Client: What part of the target does the binder cover?

Consultant: A mostly helical patch on ribonuclease VapC from Mycobacteriaceae, where leucines and alanines lie among positively charged arginines. Every structure and outcome here is a computed prediction, with no measured affinity behind it.

Client: The target sequence is: MGRSSTTTRSGSYGLAINAEHVLVDTSAALALAQRENPFHRAARARLLSCRRGMSGHAAVELLSVLTRLPPPQRLSPAAALRLEVTNFPDSRFLSATDTADLLQEFVQAGLAGGALYDGLVGAAAREHKLPLITCDRRAEPTYRVLGVTYELLLPHGGAT

The starting binder, a 64-residue minibinder, is: DEEEEEKELRKLAKKALRRARKEGETDVEKIADAAMDEYLEEGGDIATIDAYTFVLEVLEDEMK

Folding the sequences together gives this model.
């Protein structure tokens, strides 16, 4: 089924309900939202036509990052939330009942420090059986050990 | 294209401000949100931070 009520224009508005639903971590979200990000072109190419959502804890992490950027890109909390929801309207979160079991899984998998937050991000995508798009190679070991279906974006080399 | 985007964003920011003045809305961020919503509806592709901050700059200049 095609677009139901929108114009012929491109963008996230008016996407067909059967568009691919993907989740992002903070790295891919920033890649899409920042024109100067080295991964911006790859993120646009992969994500523009998708139903996009933040994966779990990444929703909170993106707000933290957007409110701490150096001026002039620093956003108020309200503006950061609106930008996040506009670009990522189909977010998914961990259910409340799984957290204690996840903590034991994370420890048994050897996750420590910041990798625990990558664990929360990956676990949300896994719970919902949605692919997780990331630009952060450093998170890959965490996503792999947890059995997350993920895709790593690479920057396009555009030296011209 | 960036120059074309900025021209369209400036136009939409001013339009949103005119409407806001008629309706008594003074929150610059809500006015910016309205301009961005229209931009995306008319064929903008992504609500980038750069586009949003440009709209804020236009509105703040116009509201002084």
């Amino acid at each position: 089924m095609g677009r139901s009520s929108t114009t012929t224009r491109s963008g996230s508005y008016g996407l067909a309900i059967n568009a691919e639903h993907v989740l992002v971590d903070t790295s891919a979200a920033l890649a899409l939202a920042q024109r100067e990000n080295p991964f911006h072109r790859a993120a646009r190419a992969r994500l523009l036509s998708c139903r996009r959502g933040m994966s779990g804890h990444a929703a909170v992490e993106l707000l933290s990052v957007l409110t701490r950027l150096p001026p002039p890109q620093r956003l108020s909390p309200a503006a950061a939330l609106r930008l996040e929801v506009t670009n990522f309207p189909d977010s998914r979160f961990l259910s409340a009942t799984d957290t204690a079991d996840l903590l034991q899984e994370f420890v048994q998998a050897g996750l420590a420090g910041g990798a625990l937050y990558d664990g929360l991000v990956g676990a949300a995508a896994r719970e919902h059986k949605l692919p997780l798009i990331t630009c952060d190679r450093r998170a890959e070991p965490t996503y792999r050990v947890l059995g997350v279906t993920y895709e790593l974006l690479l920057p396009h080399g555009g030296a011209t | 294209d960036e120059e074309e985007e900025e021209k369209e964003l400036r136009k939409l920011a001013k339009k949103a401000l005119r409407r806001a003045r008629k309706e008594g809305e003074t929150d610059v961020e809500k006015i910016a949100d309205a301009a961005m919503d229209e931009y995306l509806e008319e064929g903008g592709d992504i609500a980038t931070i750069d586009a949003y901050t440009f709209v804020l700059e236009v509105l703040e200049d116009e509201m002084k």

How does it fare with E2D/A47G?

Consultant: Binder Glu2, in helix 1, forms a salt bridge with target Arg35, and Ala47, in the loop before helix 3, hydrogen-bonds through its backbone to target Asn87. The mutant ranks worse. Both interactions survive, though binder Thr48 loses its hydrogen bond to Arg35. Glycine may make the loop too flexible, but the mutations are not separated.

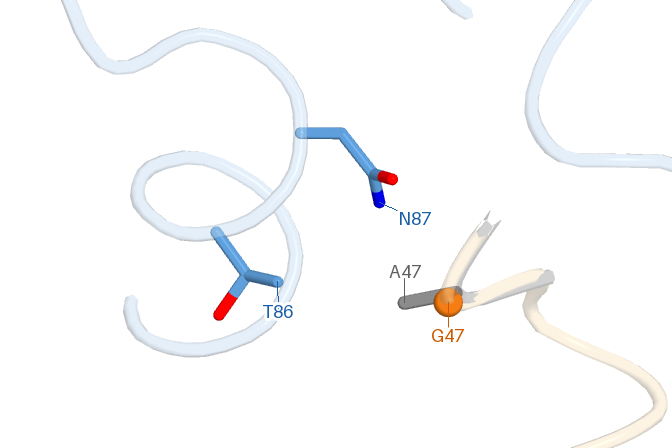
A47G beside target Thr86 and Asn87, with the old side chain gray, the new one orange and target residues blue. Dashes in these pictures mark polar contacts in a single prediction; the text goes by what most predictions agree on, which may be fewer bonds.

Client: What about A51I?

Consultant: Ala51, in helix 3, only grazes target Arg35. The mutation is predicted to be tolerated. Isoleucine rests against that arginine, but polar links to it from binder Glu2, Thr48 and Asp50 disappear, perhaps cancelling the gain.

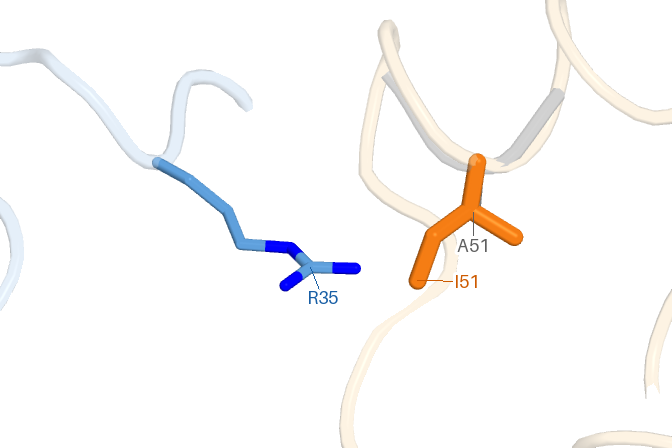
A51I beside target Arg35.

Client: And D33Q/A47I/Y52E/T53V?

Consultant: Asp33, in helix 2, pairs with target Arg82, and Ala47 offers just its backbone bond. In helix 3, Tyr52 lies on target Leu75 and Ala79, while Thr53 skims Pro72, Gln73 and Leu75. This mutant comes out ahead in the prediction and becomes the baseline.

Gln33 hydrogen-bonds to Arg82, and Glu52 forms a salt bridge with it while keeping the tyrosine's neighbours. Ile47 reaches target Leu83 and Thr86, and Val53 meets Gln73. Added nonpolar contact and a well-placed acid probably help, though no single mutation can take the credit.

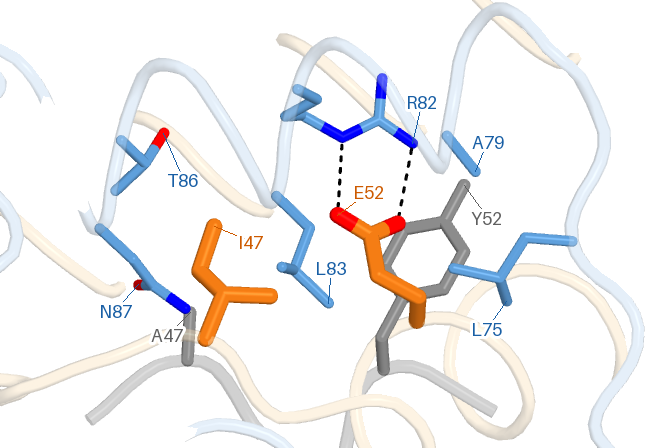
Y52E and A47I with target Leu75, Ala79, Arg82, Leu83, Thr86 and Asn87.

Client: What does E2D/D50E/E52M/V53L do to that baseline?

Consultant: Glu2 now lies against target Arg35, Asp50 sits near the like-charged target Glu36, Glu52 pairs with Arg82, and Val53 touches Gln73. The predicted effect is negative. Asp2, Glu50 and Leu53 all gain interactions, but Met52 hardly reaches the target, and binder Glu29 also loses its salt bridge to Arg82. Leaving that arginine without its acids is a plausible cause.

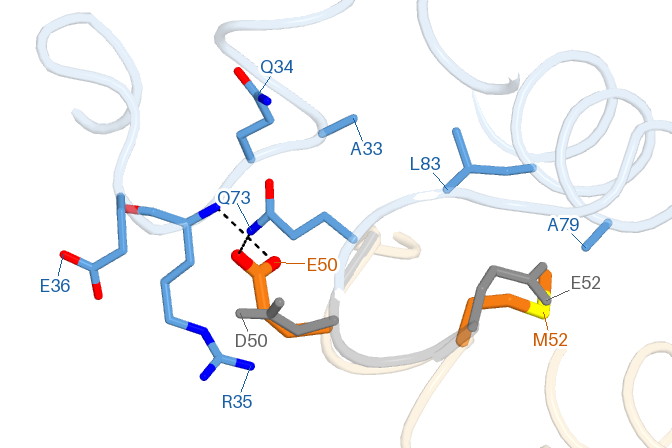
E52M and D50E with target residues including Arg35, Glu36, Ala79 and Leu83.

Client: How about D45E/A51M?

Consultant: Asp45, in the loop, forms a salt bridge with target Arg44, and Ala51 has no stable contact. The pair is predicted to be advantageous and is carried forward. Glu45 pairs with target Arg9 in this model, while Met51 only brushes Arg35. The longer acid may reach nearby arginines more easily, but its contribution is not isolated.

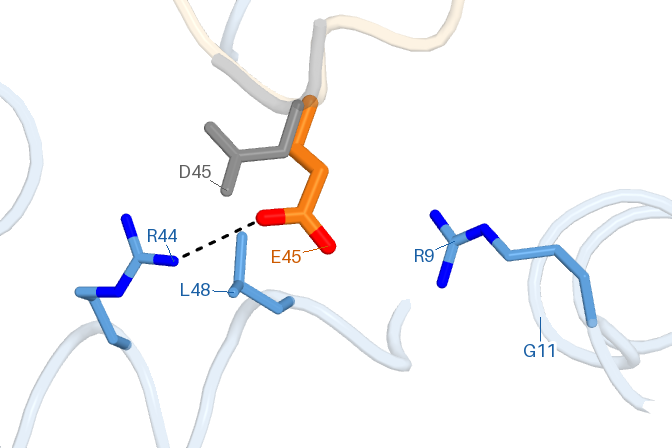
D45E with target Arg9, Gly11, Arg44 and Leu48.

Client: And E45R/I46V?

Consultant: Glu45 has that link to target Arg9, and its loop neighbour Ile46 rests on target Leu32 and Asn87. The mutant comes out behind in the prediction. Arg45 touches target Leu48 and makes a backbone hydrogen bond with target Arg52, but brings positive charge close to Arg44. Val46 keeps only Leu32. Repulsion and thinner packing could both contribute.

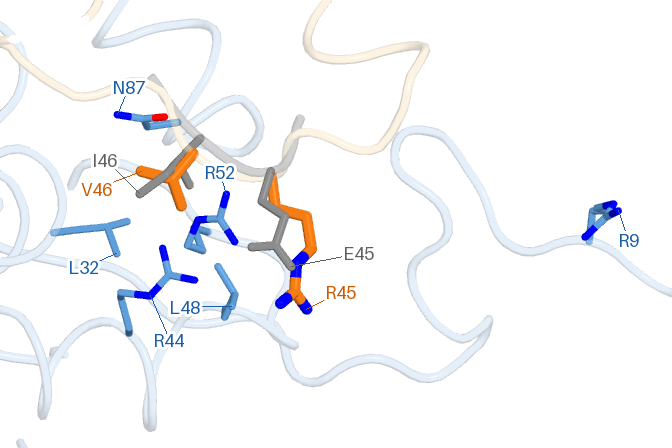
I46V and E45R with target Arg9, Leu32, Arg44, Leu48, Arg52 and Asn87.

Client: What happens with T48D?

Consultant: Thr48, in the loop, sits against target Ala33 and Arg35. The ranking is essentially unchanged. Aspartate keeps both and adds a salt bridge to Arg35, whose attraction may be offset by the cost of shedding water.

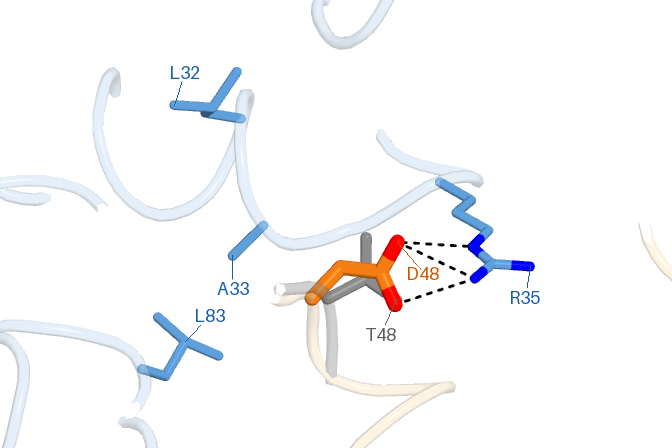
T48D with target Leu32, Ala33, Arg35 and Leu83.

Client: And I49V?

Consultant: Ile49 begins helix 3, bonding backbone to backbone with target Ala33 and nestling among Gln34, Leu66, Leu69 and Gln73. Valine is predicted to be tolerated. It keeps the backbone bond and trades Gln34 and Leu66 for target Leu75, so a slightly smaller branched side chain seems sufficient. The baseline retains isoleucine.

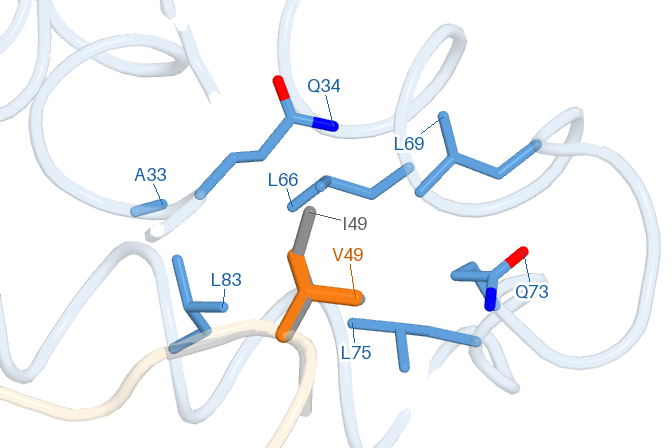
I49V with target Ala33, Gln34, Leu66, Leu69, Gln73 and Leu75.

Client: What about I46D?

Consultant: Ile46 covers target Leu32 and Asn87. This mutant ranks worse. Aspartate leaves both for a salt bridge with target Arg44 and contact with Leu48. Even beside an arginine, nonpolar cover for Leu32 appears to be worth more than a charge pair.

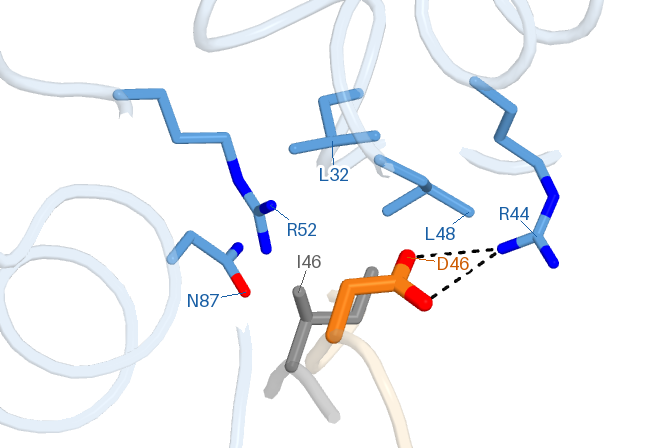
I46D with target Leu32, Arg44, Leu48, Arg52 and Asn87.

Client: And L40S?

Consultant: Leu40, in helix 2, leans on target Thr86. The prediction hardly moves. Serine nearly loses touch with Thr86, suggesting that this contact contributes little.

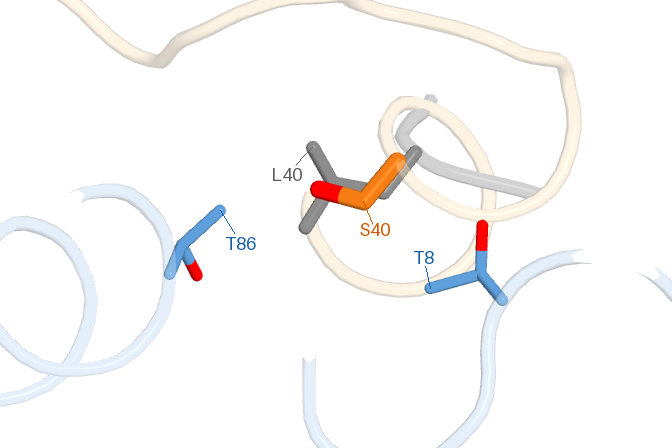
L40S with target Thr8 and Thr86.

Client: How does M36F fare?

Consultant: Met36, also in helix 2, lies against target Arg82. The predicted effect is positive, and Phe36 joins the baseline. Its partner is still Arg82, so the contacts alone do not explain the gain. An aromatic ring can interact favorably with arginine's flat, charged end, which is one possible reason.

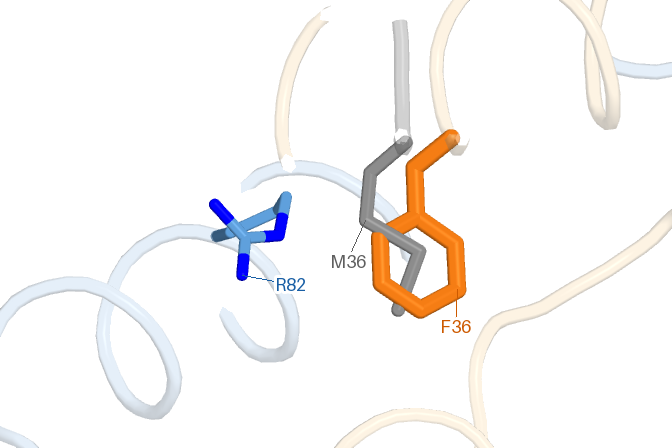
M36F beside target Arg82.

Client: What about E29K/L40E/T48A/V53N?

Consultant: Glu29, in helix 2, hydrogen-bonds to target Ser76, touches Ala78 and pairs with Arg82. Leu40, Thr48 and Val53 rest on target Thr86, Ala33 and Gln73, respectively. The mutant ranks far worse. Glu40 hydrogen-bonds to Thr86, Asn53 bonds to the backbone of target Pro72, and Ala48 meets Arg35, but Lys29 retains only a glancing contact with Arg82. Reversing the charge there is a likely contributor.

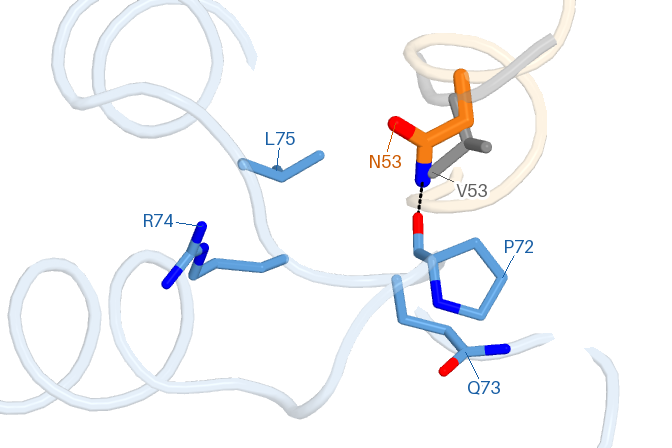
V53N with target Pro72, Gln73, Arg74 and Leu75.

Client: And E41Q?

Consultant: Glu41, in helix 2, has no lasting contact with the target. The predicted effect is neutral. Glutamine makes none either, consistent with a position outside the interface.

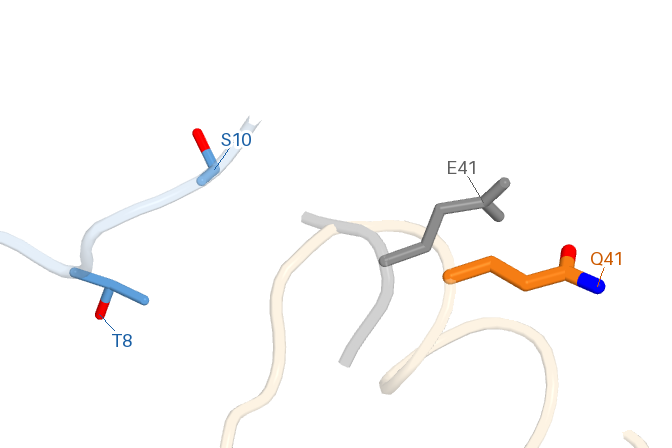
E41Q with target Thr8 and Ser10.

Client: What does E5Y/A32Y/E41N/I49F do?

Consultant: Glu5, in helix 1, pairs with target Arg35. Ala32, in helix 2, grazes Arg82, Glu41 is free, and Ile49 occupies its site by target Leu66 and Leu69. The combination is predicted to be strongly damaging.

Tyr5 touches Arg35 without a salt bridge, Tyr32 meets target Ala79, Asn41 stays free, and Phe49 adds Leu75. Meanwhile binder Glu29 and Gln33 lose their polar links to Arg82. The new rings may disturb the fit, though which one matters is unresolved.

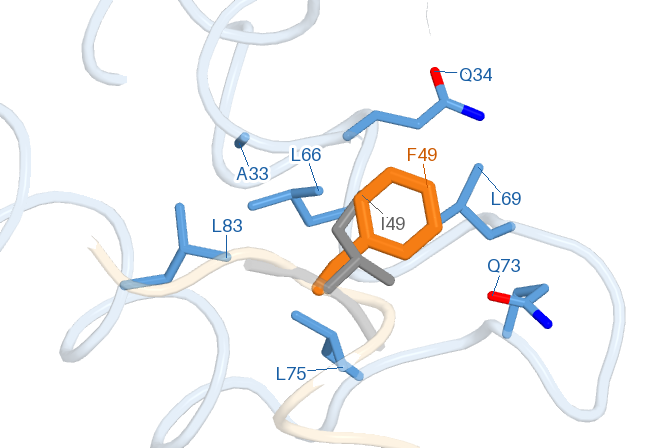
I49F with target Ala33, Gln34, Leu66, Leu69, Gln73 and Leu75.

Client: And E29M/E41K/E45Q/E52F?

Consultant: Glu29 and Glu52 both pair with target Arg82, and Glu41 touches nothing. In the baseline's current model, Glu45 pairs with target Arg44 and touches Leu48. The mutant comes out far behind in the prediction. Met29 and Phe52 lie against Ala79 and Arg82, Gln45 hydrogen-bonds to Arg44, and Lys41 stays clear. Packing apparently cannot replace the lost salt bridges on so positive a surface.

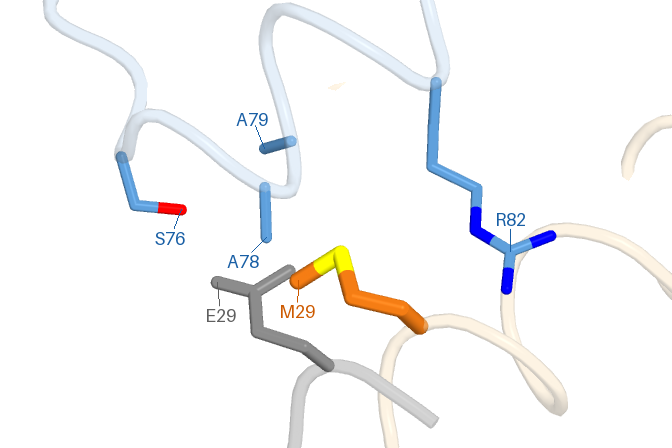
E29M with target Ser76, Ala78, Ala79 and Arg82.

Client: How about E2K/E29I/Q33E/M51Y?

Consultant: Glu2 pairs with target Arg35, which Met51 just brushes. Glu29 engages target Ser76, Ala78 and Arg82, and Gln33 hydrogen-bonds to Arg82. The predicted effect is negative. Lys2 pairs with target Glu36 and Tyr51 rests on Arg35, but Ile29 keeps only Ala78, and Glu33 scarcely reaches Arg82. An acid at binder position 33 does not seem to stand in for the one at 29.

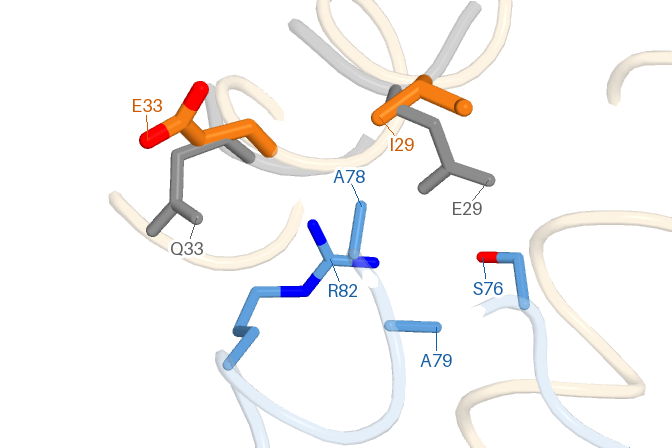
E29I and Q33E with target Ser76, Ala78, Ala79 and Arg82.

Client: And L40V/I46E/I47S/T48E?

Consultant: Leu40 touches target Thr86. In the loop, Ile46 covers target Leu32 and Asn87, Ile47 lies on Arg82 and Thr86 with its backbone bonded to Asn87, and Thr48 meets target Ala33. This mutant ranks much worse. The binder shifts position, and Val40, Glu46 and Ser47 hold no stable contacts, although Glu48 pairs with Arg35. The loop's isoleucines probably help seat the binder.

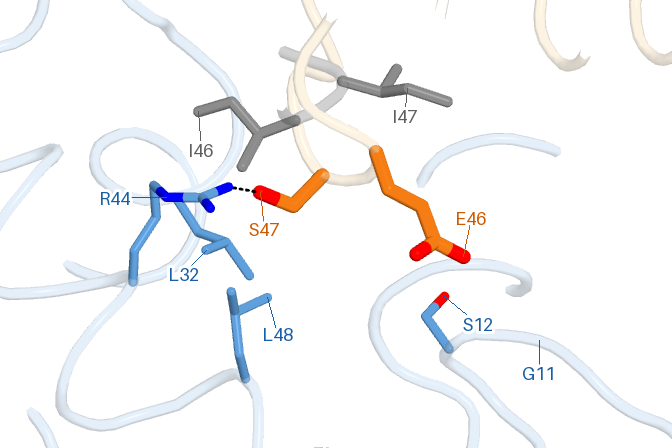
I46E and I47S with target Leu32, Arg44 and Leu48, the old binder overlaid on the new pose.

Client: What about E29K/A32K/E45Y/T48R?

Consultant: Glu29 and Glu45 pair with target Arg82 and Arg44, respectively, Ala32 grazes Arg82, and Thr48 touches target Ala33. The set is predicted to be severely damaging. Neither lysine engages the target, Tyr45 keeps only target Leu48, and binder Arg48 sits near target Arg35 and Arg44. Lost salt bridges and added repulsion are the likely explanation.

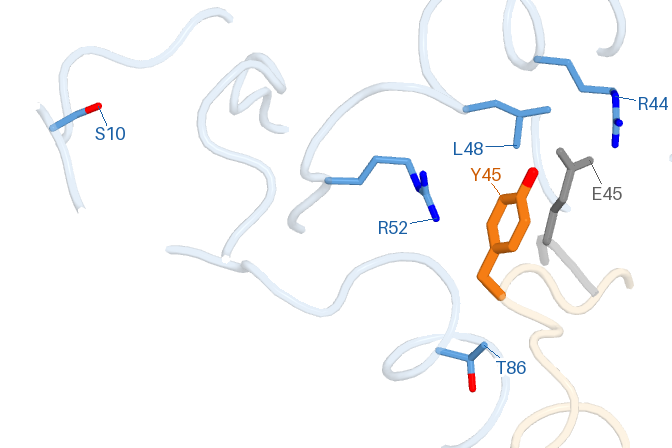
E45Y with target Ser10, Arg44, Leu48, Arg52 and Thr86.

Client: And I46V/I49G?

Consultant: Ile46 rests on target Leu32 and Asn87, and Ile49 on Gln34, Leu66, Leu69 and Gln73. The pair comes out behind in the prediction. Val46 keeps its partners, whereas Gly49 retains only the backbone bond to target Ala33. The emptied site is the likelier cause, though Val46 is never assessed alone.

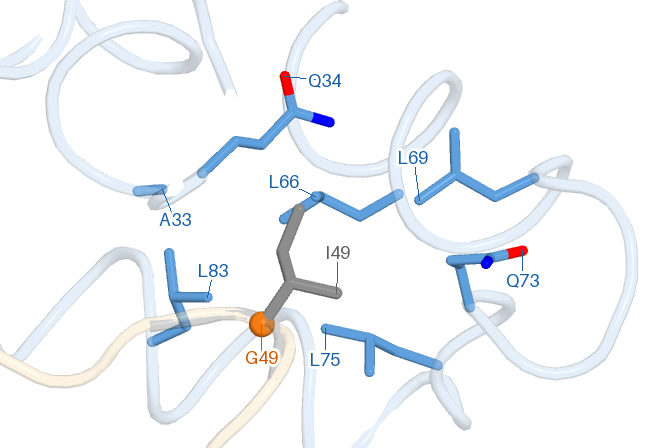
I49G with target Ala33, Gln34, Leu66, Leu69, Gln73 and Leu75.

Client: Which design is best overall?

Consultant: The one carrying D33Q/M36F/D45E/A47I/A51M/Y52E/T53V. It ranks far better than the start, and its interface is predicted with confidence.

Its sequence is: DEEEEEKELRKLAKKALRRARKEGETDVEKIAQAAFDEYLEEGGEIITIDMEVFVLEVLEDEMK

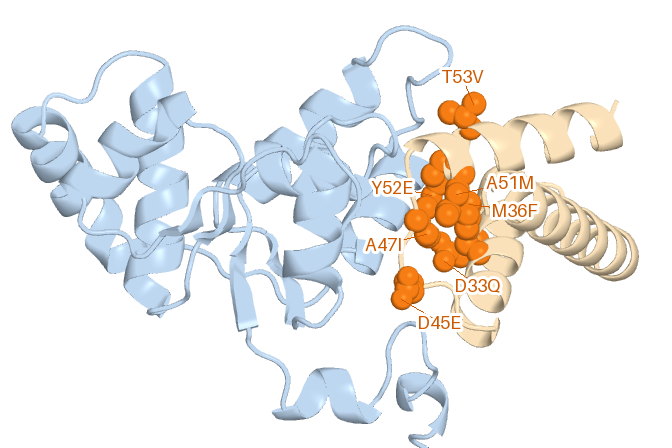
The whole final complex, with the target pale blue, the binder pale orange and side chains that differ from the start as orange spheres.

Client: So what does this target want from a binder?

Consultant: The predictions favor a nonpolar anchor surrounded by acids. The anchor is binder Ile46 on target Leu32, Ile47 by target Thr86, and isoleucine or valine at binder position 49 by target Leu69, with backbone hydrogen bonds to target Asn87 and Ala33.

Around target Arg82, they favor binder Glu29 and Glu52 for charge, Gln33 for hydrogen bonding and Phe36 for an aromatic face. Binder Glu45 suits target Arg44, while Glu2 and Glu5 face Arg35. Of the adopted mutations, only M36F shows its benefit alone. Binder positions 40, 41, 48 and 51 accept the single substitutions tried, without gain.

The predictions disfavor an acid at binder position 46. With less certainty, since the evidence comes from combined mutations, they also argue against losing Glu29 or Glu52, placing positive charge at 29, 45 or 48, and stripping the nonpolar side chain from 47 or 49.